Researcher: The target is 145_t:CDS:1 from Ambispora leptoticha, possibly just one domain of it: MSDDEDERVTTYSILGGCSLAPALAAGSIMSAPRIFSDMAVMKRRRPVSSAPRWRVYGNGLNLEGYCQNSSCEAYNQSRVIIPLGYRDFRFNIDSYLCKCPLCGSRVREETCGFCNAEYKYSGFQAINDDAKEVNSSWQDAPDGFYTTFDDGHNHFVKWFQLKIEVRRR

The starting nanobody, numbered sequentially along its chain, is: QVQLVESGGGLVQAGGSLRLSCAASGYTSGIIEMGWYRQAPGKERELVAGIVVDTGITYYADSVKGRFTISRDNAKNTVYLQMNSLKPEDTAVYYCAALRGGEYVTEYWGQGTQVTVSS

The predicted pose of the binder on its target:
Amino acid sequence: MSDDEDERVTTYSILGGCSLAPALAAGSIMSAPRIFSDMAVMKRRRPVSSAPRWRVYGNGLNLEGYCQNSSCEAYNQSRVIIPLGYRDFRFNIDSYLCKCPLCGSRVREETCGFCNAEYKYSGFQAINDDAKEVNSSWQDAPDGFYTTFDDGHNHFVKWFQLKIEVRRR
Amino acid sequence: QVQLVESGGGLVQAGGSLRLSCAASGYTSGIIEMGWYRQAPGKERELVAGIVVDTGITYYADSVKGRFTISRDNAKNTVYLQMNSLKPEDTAVYYCAALRGGEYVTEYWGQGTQVTVSS
């Protein structure tokens, strides 16, 4: 009997979430500009059945960041995943929603991923002493994959007014 | 509670200039950003310009860059939008917005001021 058909697998998990040099909040999480993925180059990854329990993602938008609570199982491991479903996310307003799924501590989100959704992003990226407006088109994040902008390569930029819009496919 | 009051809107010919003002009052400690948005009939509200209070960094929508300038009065929580080389496409209700930090970031909006640019 195949464990692939286990009803428990209604949760989707993904490996990875490690950076050589993670983006760190230099001071308050409310400070601007904020460092986050540039969302420029996407990769699609298949879920696995054996991943840490803080690496569970859902349909729609998922935020990722490192848990900084030294008492948490996820501390100093890989980024936790914070599933938010089908909702828009304004970095300045909604960052309080980013809490570690294990311990509830606030998490400084530094990247994101999508599943079974369409998404777009907009805002301003800091370039030297200037800021460039960015407006993506609607992008597709198919069911059966975790679409991310990860990782290991540290594709982070400073953002002002980052907004992520999400809708059902 | 923060109150935002815009002023300076009006009717102006294309190529002309206007200066919008936004005065913040009430519980203004902890304001971290202020900015201007606009909404034309039948369109979504869009960001025009913003300023980060503690660093003075400014940012502008591409459609207004080089024509509009946001600035802040260092004495008190007042921001200005100098709008030069106005075009009919700039016709909109302009709204001031402020973000106040804390445990949660709270967003405050003004009532809006109409800017109409005639050709």

Modeller: Every structure and outcome here comes from computational prediction, not from measurement.

Researcher: Explain briefly how Val105Tyr, in the binder's CDR3, changes binding.

Modeller: It is predicted to erode binding, so the starting design remains the current lead. Val105 nestles against the target's Met30, Asn92 and Ile93, whereas the tyrosine mutant has no reliable placement. A broad, rigid ring may fit that spot poorly.

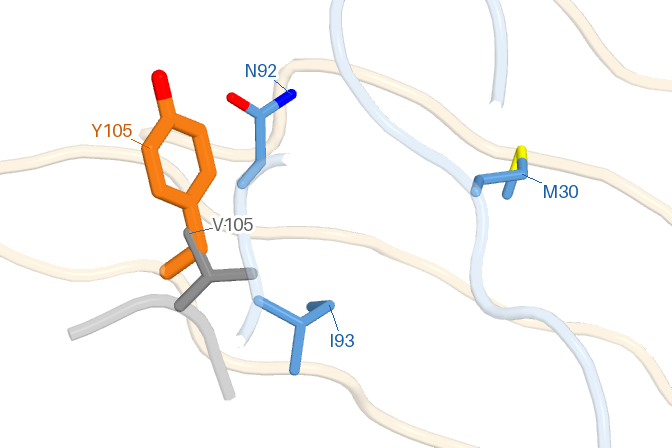
Val105Tyr beside target Met30, Asn92 and Ile93, with the old side chain gray, the new one orange and target residues blue. Dashes in these pictures mark polar contacts in a single prediction; the text goes by what most predictions agree on, which may be fewer bonds.

Researcher: What is the expected outcome of Glu33Pro, in CDR1?

Modeller: Binding is likely to be greatly impaired. Glu33 hydrogen bonds to the target's Gln161, and with proline the docking becomes uncertain. Proline cannot make that side-chain bond and may also distort the backbone.

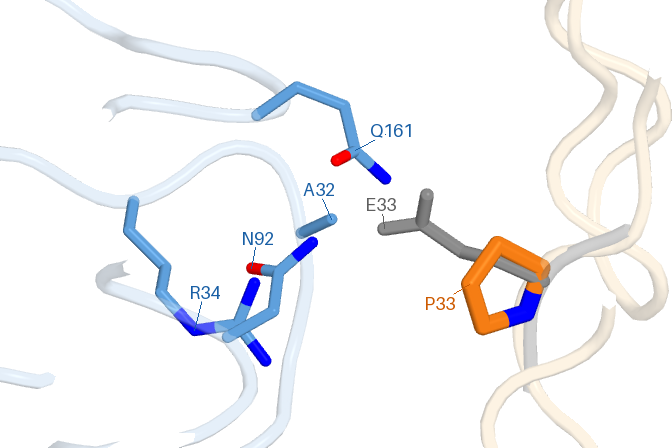
Glu33Pro, overlaid on the earlier pose, near target Arg34 and Gln161.

Researcher: Tighter or looser after Tyr59Val in CDR2 with Leu99Ile in CDR3?

Modeller: Much looser, by prediction. Tyr59 lies against the target's Phe124, Phe160 and Gln161 and hydrogen bonds to that glutamine, while Leu99 touches target Asn92. The mutant finds no dependable pose. Valine lacks tyrosine's ring and hydroxyl, and isoleucine branches closer to the backbone than leucine, so either swap could contribute.

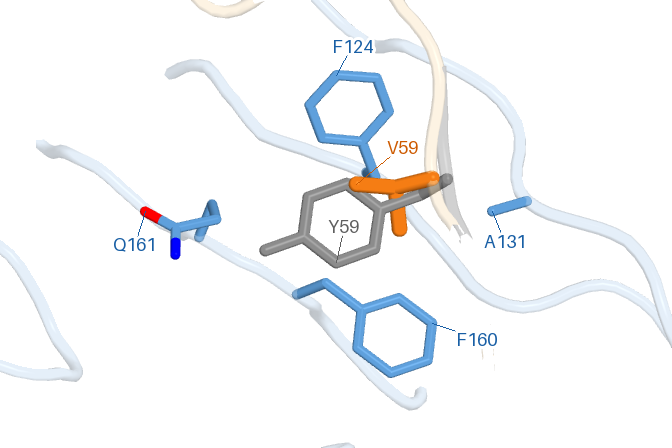
Tyr59Val, overlaid on the earlier pose, near target Phe124, Phe160 and Gln161.

Researcher: How does Leu99Ile with Glu107Asn, both in CDR3, affect the bound state?

Modeller: The modelled complex is strongly destabilised. Glu107 forms a salt bridge with the target's Arg90 and rests on its helical Ile93, but the mutant cannot be placed with confidence. Asparagine is shorter and uncharged, which could matter, although its effect is inseparable from the swap at 99.

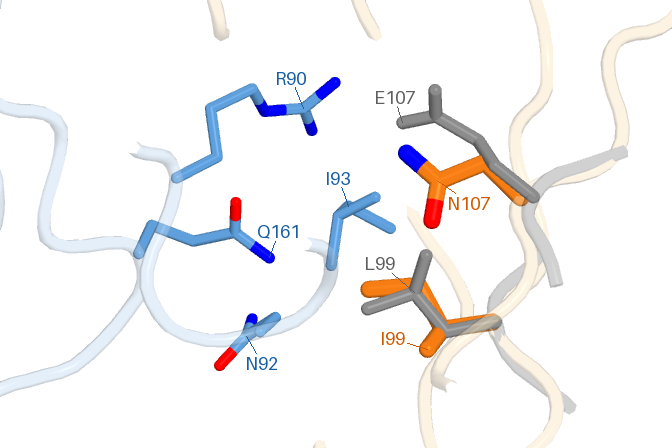
Leu99Ile and Glu107Asn, overlaid on the earlier pose, near target Arg90, Asn92 and Ile93.

Researcher: Does Val52Tyr with Tyr59His, both in CDR2, outperform the current lead?

Modeller: No, it is predicted to underperform badly. Val52 sits against the target's Ala32 and Phe160, and Tyr59 shares that phenylalanine. No clear pose survives. Tyrosine might crowd position 52, or the smaller, more polar histidine might cover the target's aromatic rings poorly.

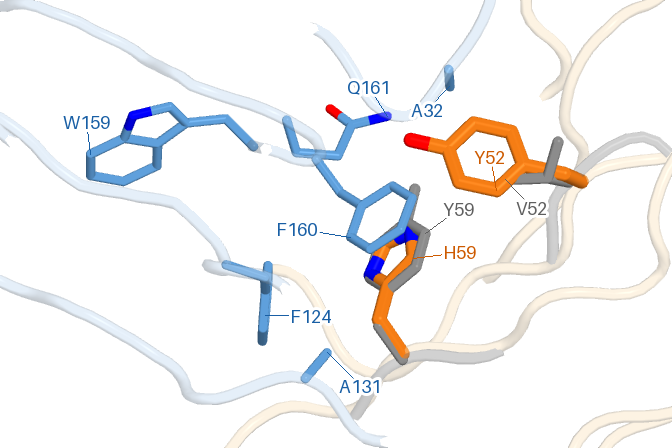
Val52Tyr and Tyr59His, overlaid on the earlier pose, near target Ala32, Phe124 and Phe160.

Researcher: What does Tyr59Met alone do to binding?

Modeller: It weakens predicted binding and leaves the placement in doubt. Methionine is hydrophobic, but offers neither a flat ring for the target's Phe124 and Phe160 nor a hydroxyl for Gln161. I infer that greasiness alone is not enough here.

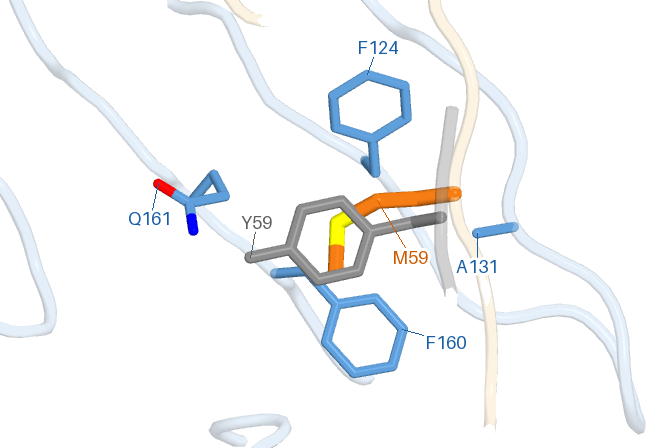
Tyr59Met beside target Phe124, Phe160 and Gln161.

Researcher: How is Val105Arg expected to compare with the current lead?

Modeller: Binding is likely improved, and this mutant becomes the current lead. Arginine keeps valine's contact with the target's Asn92, gives up those with Met30 and Ile93, and approaches the similarly charged Arg34. Those contacts don't explain the gain, though a flexible chain may adapt where tyrosine's ring cannot.

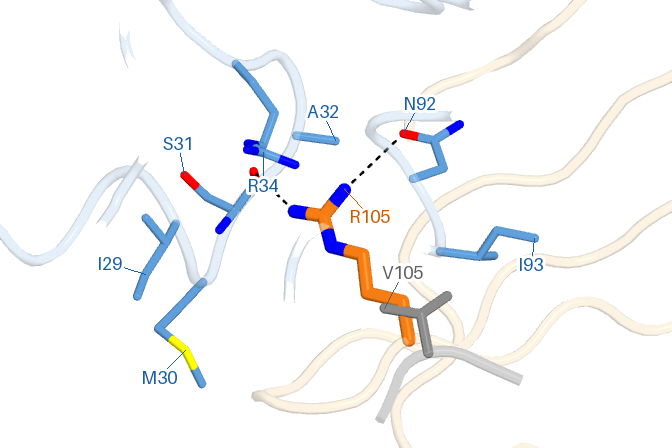
Val105Arg beside target Met30, Arg34, Asn92 and Ile93.

Researcher: Is binding tighter or looser with Ile57Arg, in CDR2?

Modeller: The prediction is far looser. Ile57 leans on the target's Phe160, and with arginine the nanobody has no settled position. Even with target Asp129 and Asp130 nearby, a positive charge seems a poor substitute for that nonpolar contact.

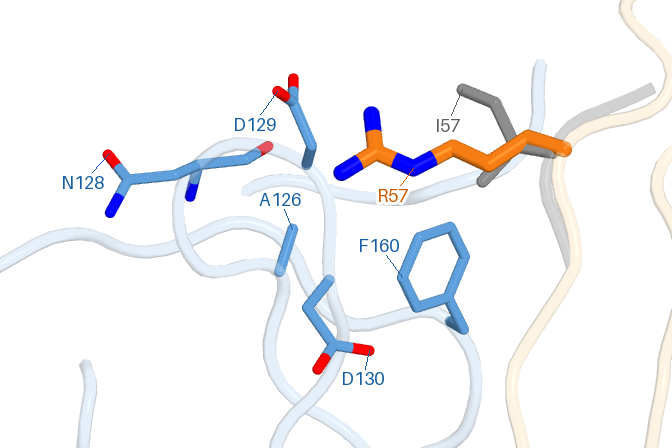
Ile57Arg, overlaid on the earlier pose, near target Asp129, Asp130 and Phe160.

Researcher: How would you characterise the impact of Glu107Tyr on the bound state?

Modeller: It is heavily destabilised in the prediction, with no trustworthy pose. Tyrosine could in principle cover the target's Ile93, but it cannot replace the salt bridge to Arg90. This single swap suggests that the acid matters, though added bulk may also hurt.

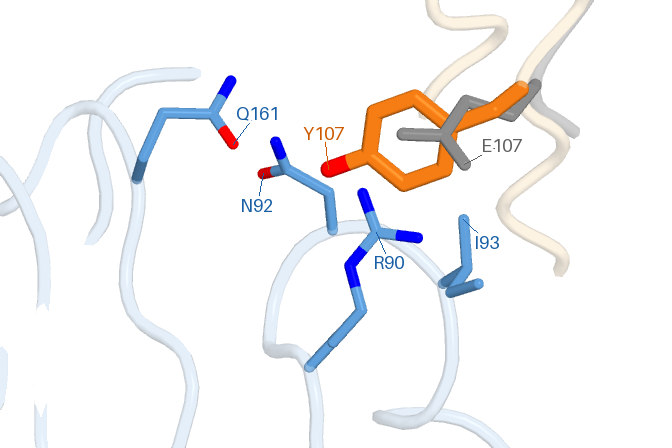
Glu107Tyr, overlaid on the earlier pose, near target Arg90 and Ile93.

Researcher: Does Glu103Lys, in CDR3, bind better than the current lead?

Modeller: No, it is expected to bind far worse. Glu103 has a backbone hydrogen bond with the target's Arg106, and the lysine mutant docks only uncertainly. Reversing the charge beside that arginine probably turns attraction into repulsion.

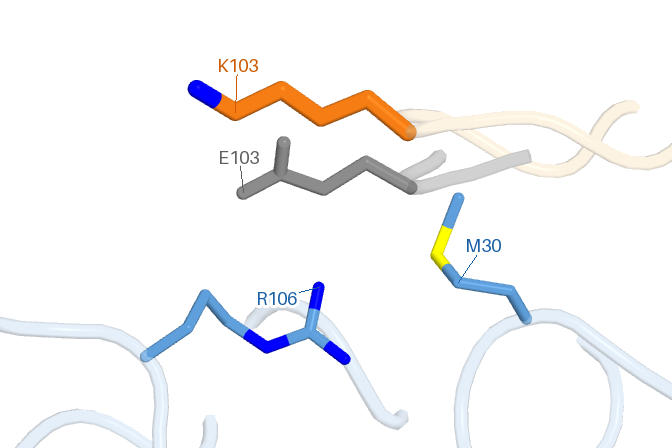
Glu103Lys, overlaid on the earlier pose, near target Met30 and Arg106.

Researcher: How does Ile57Phe change binding?

Modeller: It boosts predicted binding and joins Arg105 in the current lead. Isoleucine reaches only the target's Phe160, while phenylalanine keeps that contact and extends over Asp129, Asp130 and Ala131. Given the result with arginine, the benefit probably comes from a broad nonpolar face rather than length alone.

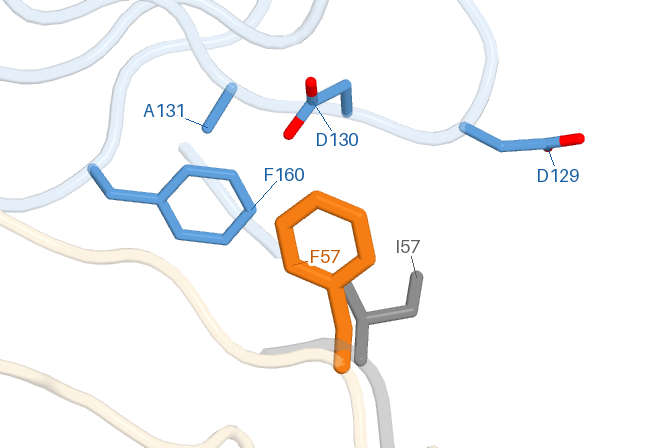
Ile57Phe beside target Asp129, Asp130, Ala131 and Phe160.

Researcher: What outcome do you expect from Leu99Ile with Glu103Gln?

Modeller: Binding is likely much impaired. In the current lead, Glu103 has both a backbone hydrogen bond and a salt bridge with the target's Arg106, which glutamine hardly reaches. Ile99 only grazes target Asn92, and a new hydrogen bond from binder Arg105 to that asparagine does not compensate. Losing the charge is a plausible cause, but so is the isoleucine.

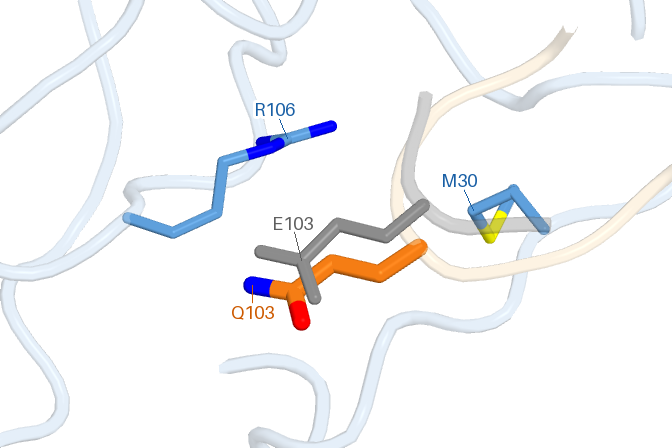
Glu103Gln beside target Met30 and Arg106.

Researcher: Tighter or looser after Phe57Ile with Glu103Pro?

Modeller: Far looser, as modelled, and without a credible pose. Isoleucine gives up the ring's wider coverage of the target, but earlier designs dock with Ile57. That casts suspicion on proline, which removes the acid facing target Arg106 and may bend CDR3.

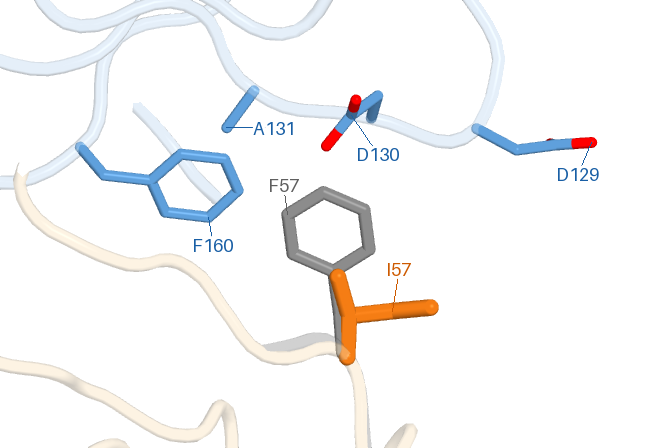
Phe57Ile, overlaid on the earlier pose, near target Asp129, Asp130, Ala131 and Phe160.

Researcher: What happens to the bound state with Gly101Glu and Arg105Val, both in CDR3?

Modeller: It is predicted to be stabilised, making this the current lead, with Phe57 retained. Gly101 merely brushes the target's Met30, whereas glutamate lies against Ala32 and hydrogen bonds to its backbone. Arg105 has by now been hydrogen bonding to the backbone of target Ile29 and Met30; valine gives that up, keeps Asn92 and regains Ile93.

Elsewhere, binder Glu33 gains a salt bridge to target Arg34, binder Tyr37 a hydrogen bond to Arg90, and binder Asp62 closer contact with Glu133. The Tyr59 hydrogen bond to Gln161 and the Leu99 contact with Asn92 disappear. Adding an acid and removing a base may suit this arginine-rich surface, but neither swap can be credited alone.

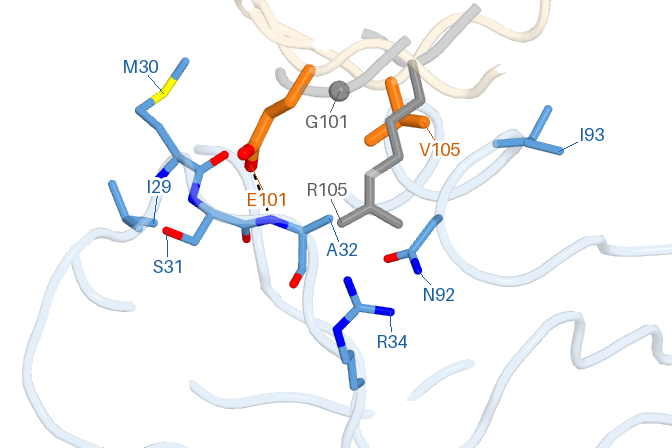
Gly101Glu and Arg105Val beside target Met30, Ala32, Arg34, Asn92 and Ile93.

Researcher: Does Glu33Gln with Glu107Gln outperform the current lead?

Modeller: No, its predicted binding falls far short. Gln33 trades the salt bridge with the target's Arg34 for a hydrogen bond to Gln161, and Gln107 stays on Ile93 but loses the bridge to Arg90. The pose shifts: binder Tyr59 regains its bond to Gln161, while Tyr37 loses its bonds to Arg90 and Gln161 and Asp62 eases away from Glu133. Glutamine preserves shape, so charge probably matters at one or both positions.

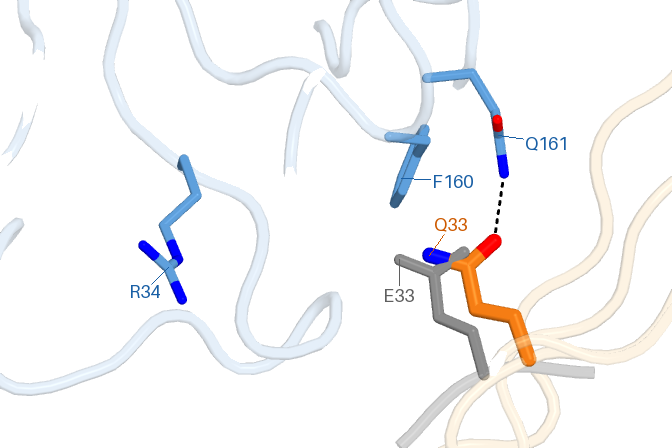
Glu33Gln beside target Arg34, Phe160 and Gln161.

Researcher: How does Glu33Asn by itself change binding?

Modeller: It sharply erodes computed binding. The salt bridge to the target's Arg34 goes, and asparagine finds no lasting partner. The nanobody shifts, losing the Tyr37 bond to target Arg90, the Phe57 contact with Ala131 and the close fit of Asp62 against Glu133. Glutamate's charge and reach appear to steady the wider interface.

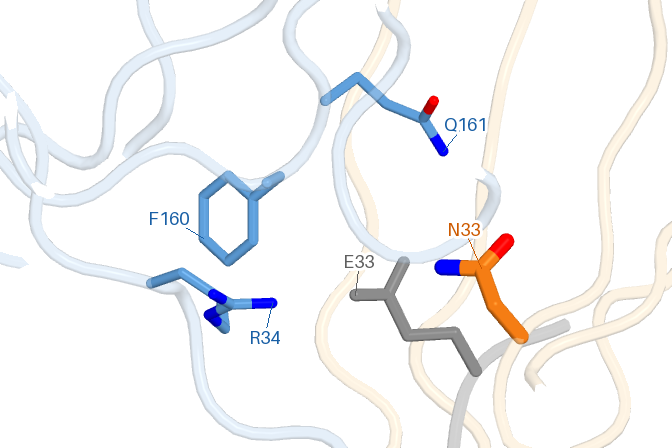
Glu33Asn beside target Arg34, Phe160 and Gln161.

Researcher: What is expected of Phe57Tyr with Tyr59Ile?

Modeller: Binding is likely severely impaired, and the pose is unresolved. Both original rings touch the target's Phe160, with Phe57 also covering Asp129 to Ala131 and Tyr59 covering Phe124 and Gln161. Losing the ring at 59 fits the methionine result, but the added hydroxyl at 57 cannot be judged separately.

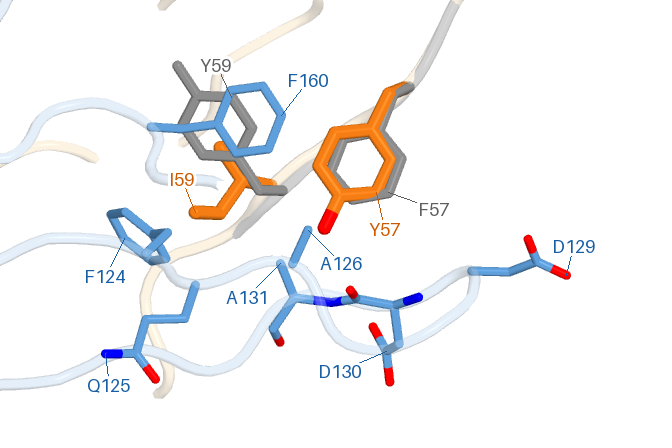
Phe57Tyr and Tyr59Ile, overlaid on the earlier pose, near target Phe124, Asp130, Ala131 and Phe160.

Researcher: Tighter or looser with Tyr104Pro, in CDR3?

Modeller: Neither, really: predicted binding is about the same, and the current lead stays. Proline, like tyrosine, rests on the target's helical Tyr96. Binder Tyr37 loses its hydrogen bond to Arg90, and Glu103 its backbone bond with Arg106, at little apparent cost. An aromatic side chain seems unnecessary here.

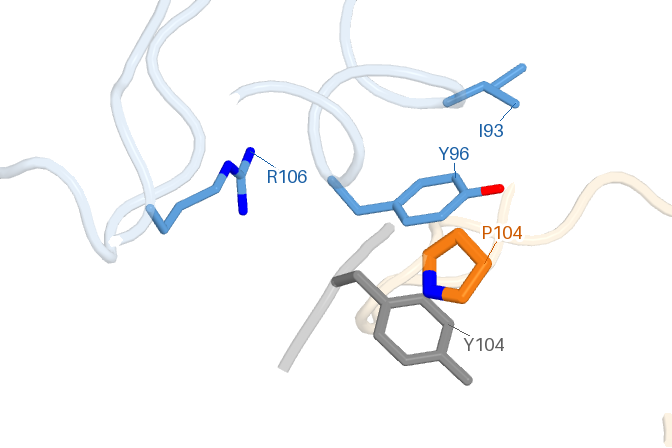
Tyr104Pro beside target Ile93, Tyr96 and Arg106.

Researcher: Which design comes out best overall?

Modeller: The one carrying Ile57Phe and Gly101Glu, with position 105 back at valine. It has a confidently modelled interface and is predicted to bind far better than the start: QVQLVESGGGLVQAGGSLRLSCAASGYTSGIIEMGWYRQAPGKERELVAGIVVDTGFTYYADSVKGRFTISRDNAKNTVYLQMNSLKPEDTAVYYCAALREGEYVTEYWGQGTQVTVSS

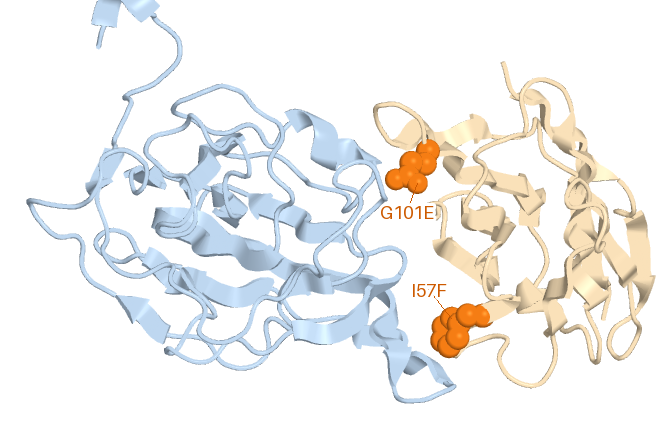
The final complex, with the target pale blue, the binder pale orange and side chains that differ from the start as orange spheres.

Researcher: What does this target want from a binder?

Modeller: The predictions favor aromatic rings over the target's strand residues, with Phe57 and Tyr59 meeting Phe160 and Tyr59 also covering Phe124. Binder Leu47 and Val52 complete that patch. They also favor glutamates near the target's arginines: Glu33 for Arg34, Glu107 for Arg90 and Glu103 by Arg106. Glu101 against target Ala32 belongs to the best design, though it is never tested alone.

The framework contributes too, with Tyr37 bonding to target Arg90 and Gln161, and Lys65 pairing with Asp130. There is more freedom at binder position 105, which accepts valine or arginine, and at 104, which accepts proline.

The predictions argue against replacing the glutamates at 33, 103 or 107, replacing Tyr59, or placing arginine at 57 or tyrosine at 105. Leu99Ile and Val52Tyr appear only in poorly performing pairs, so their own effects remain unknown.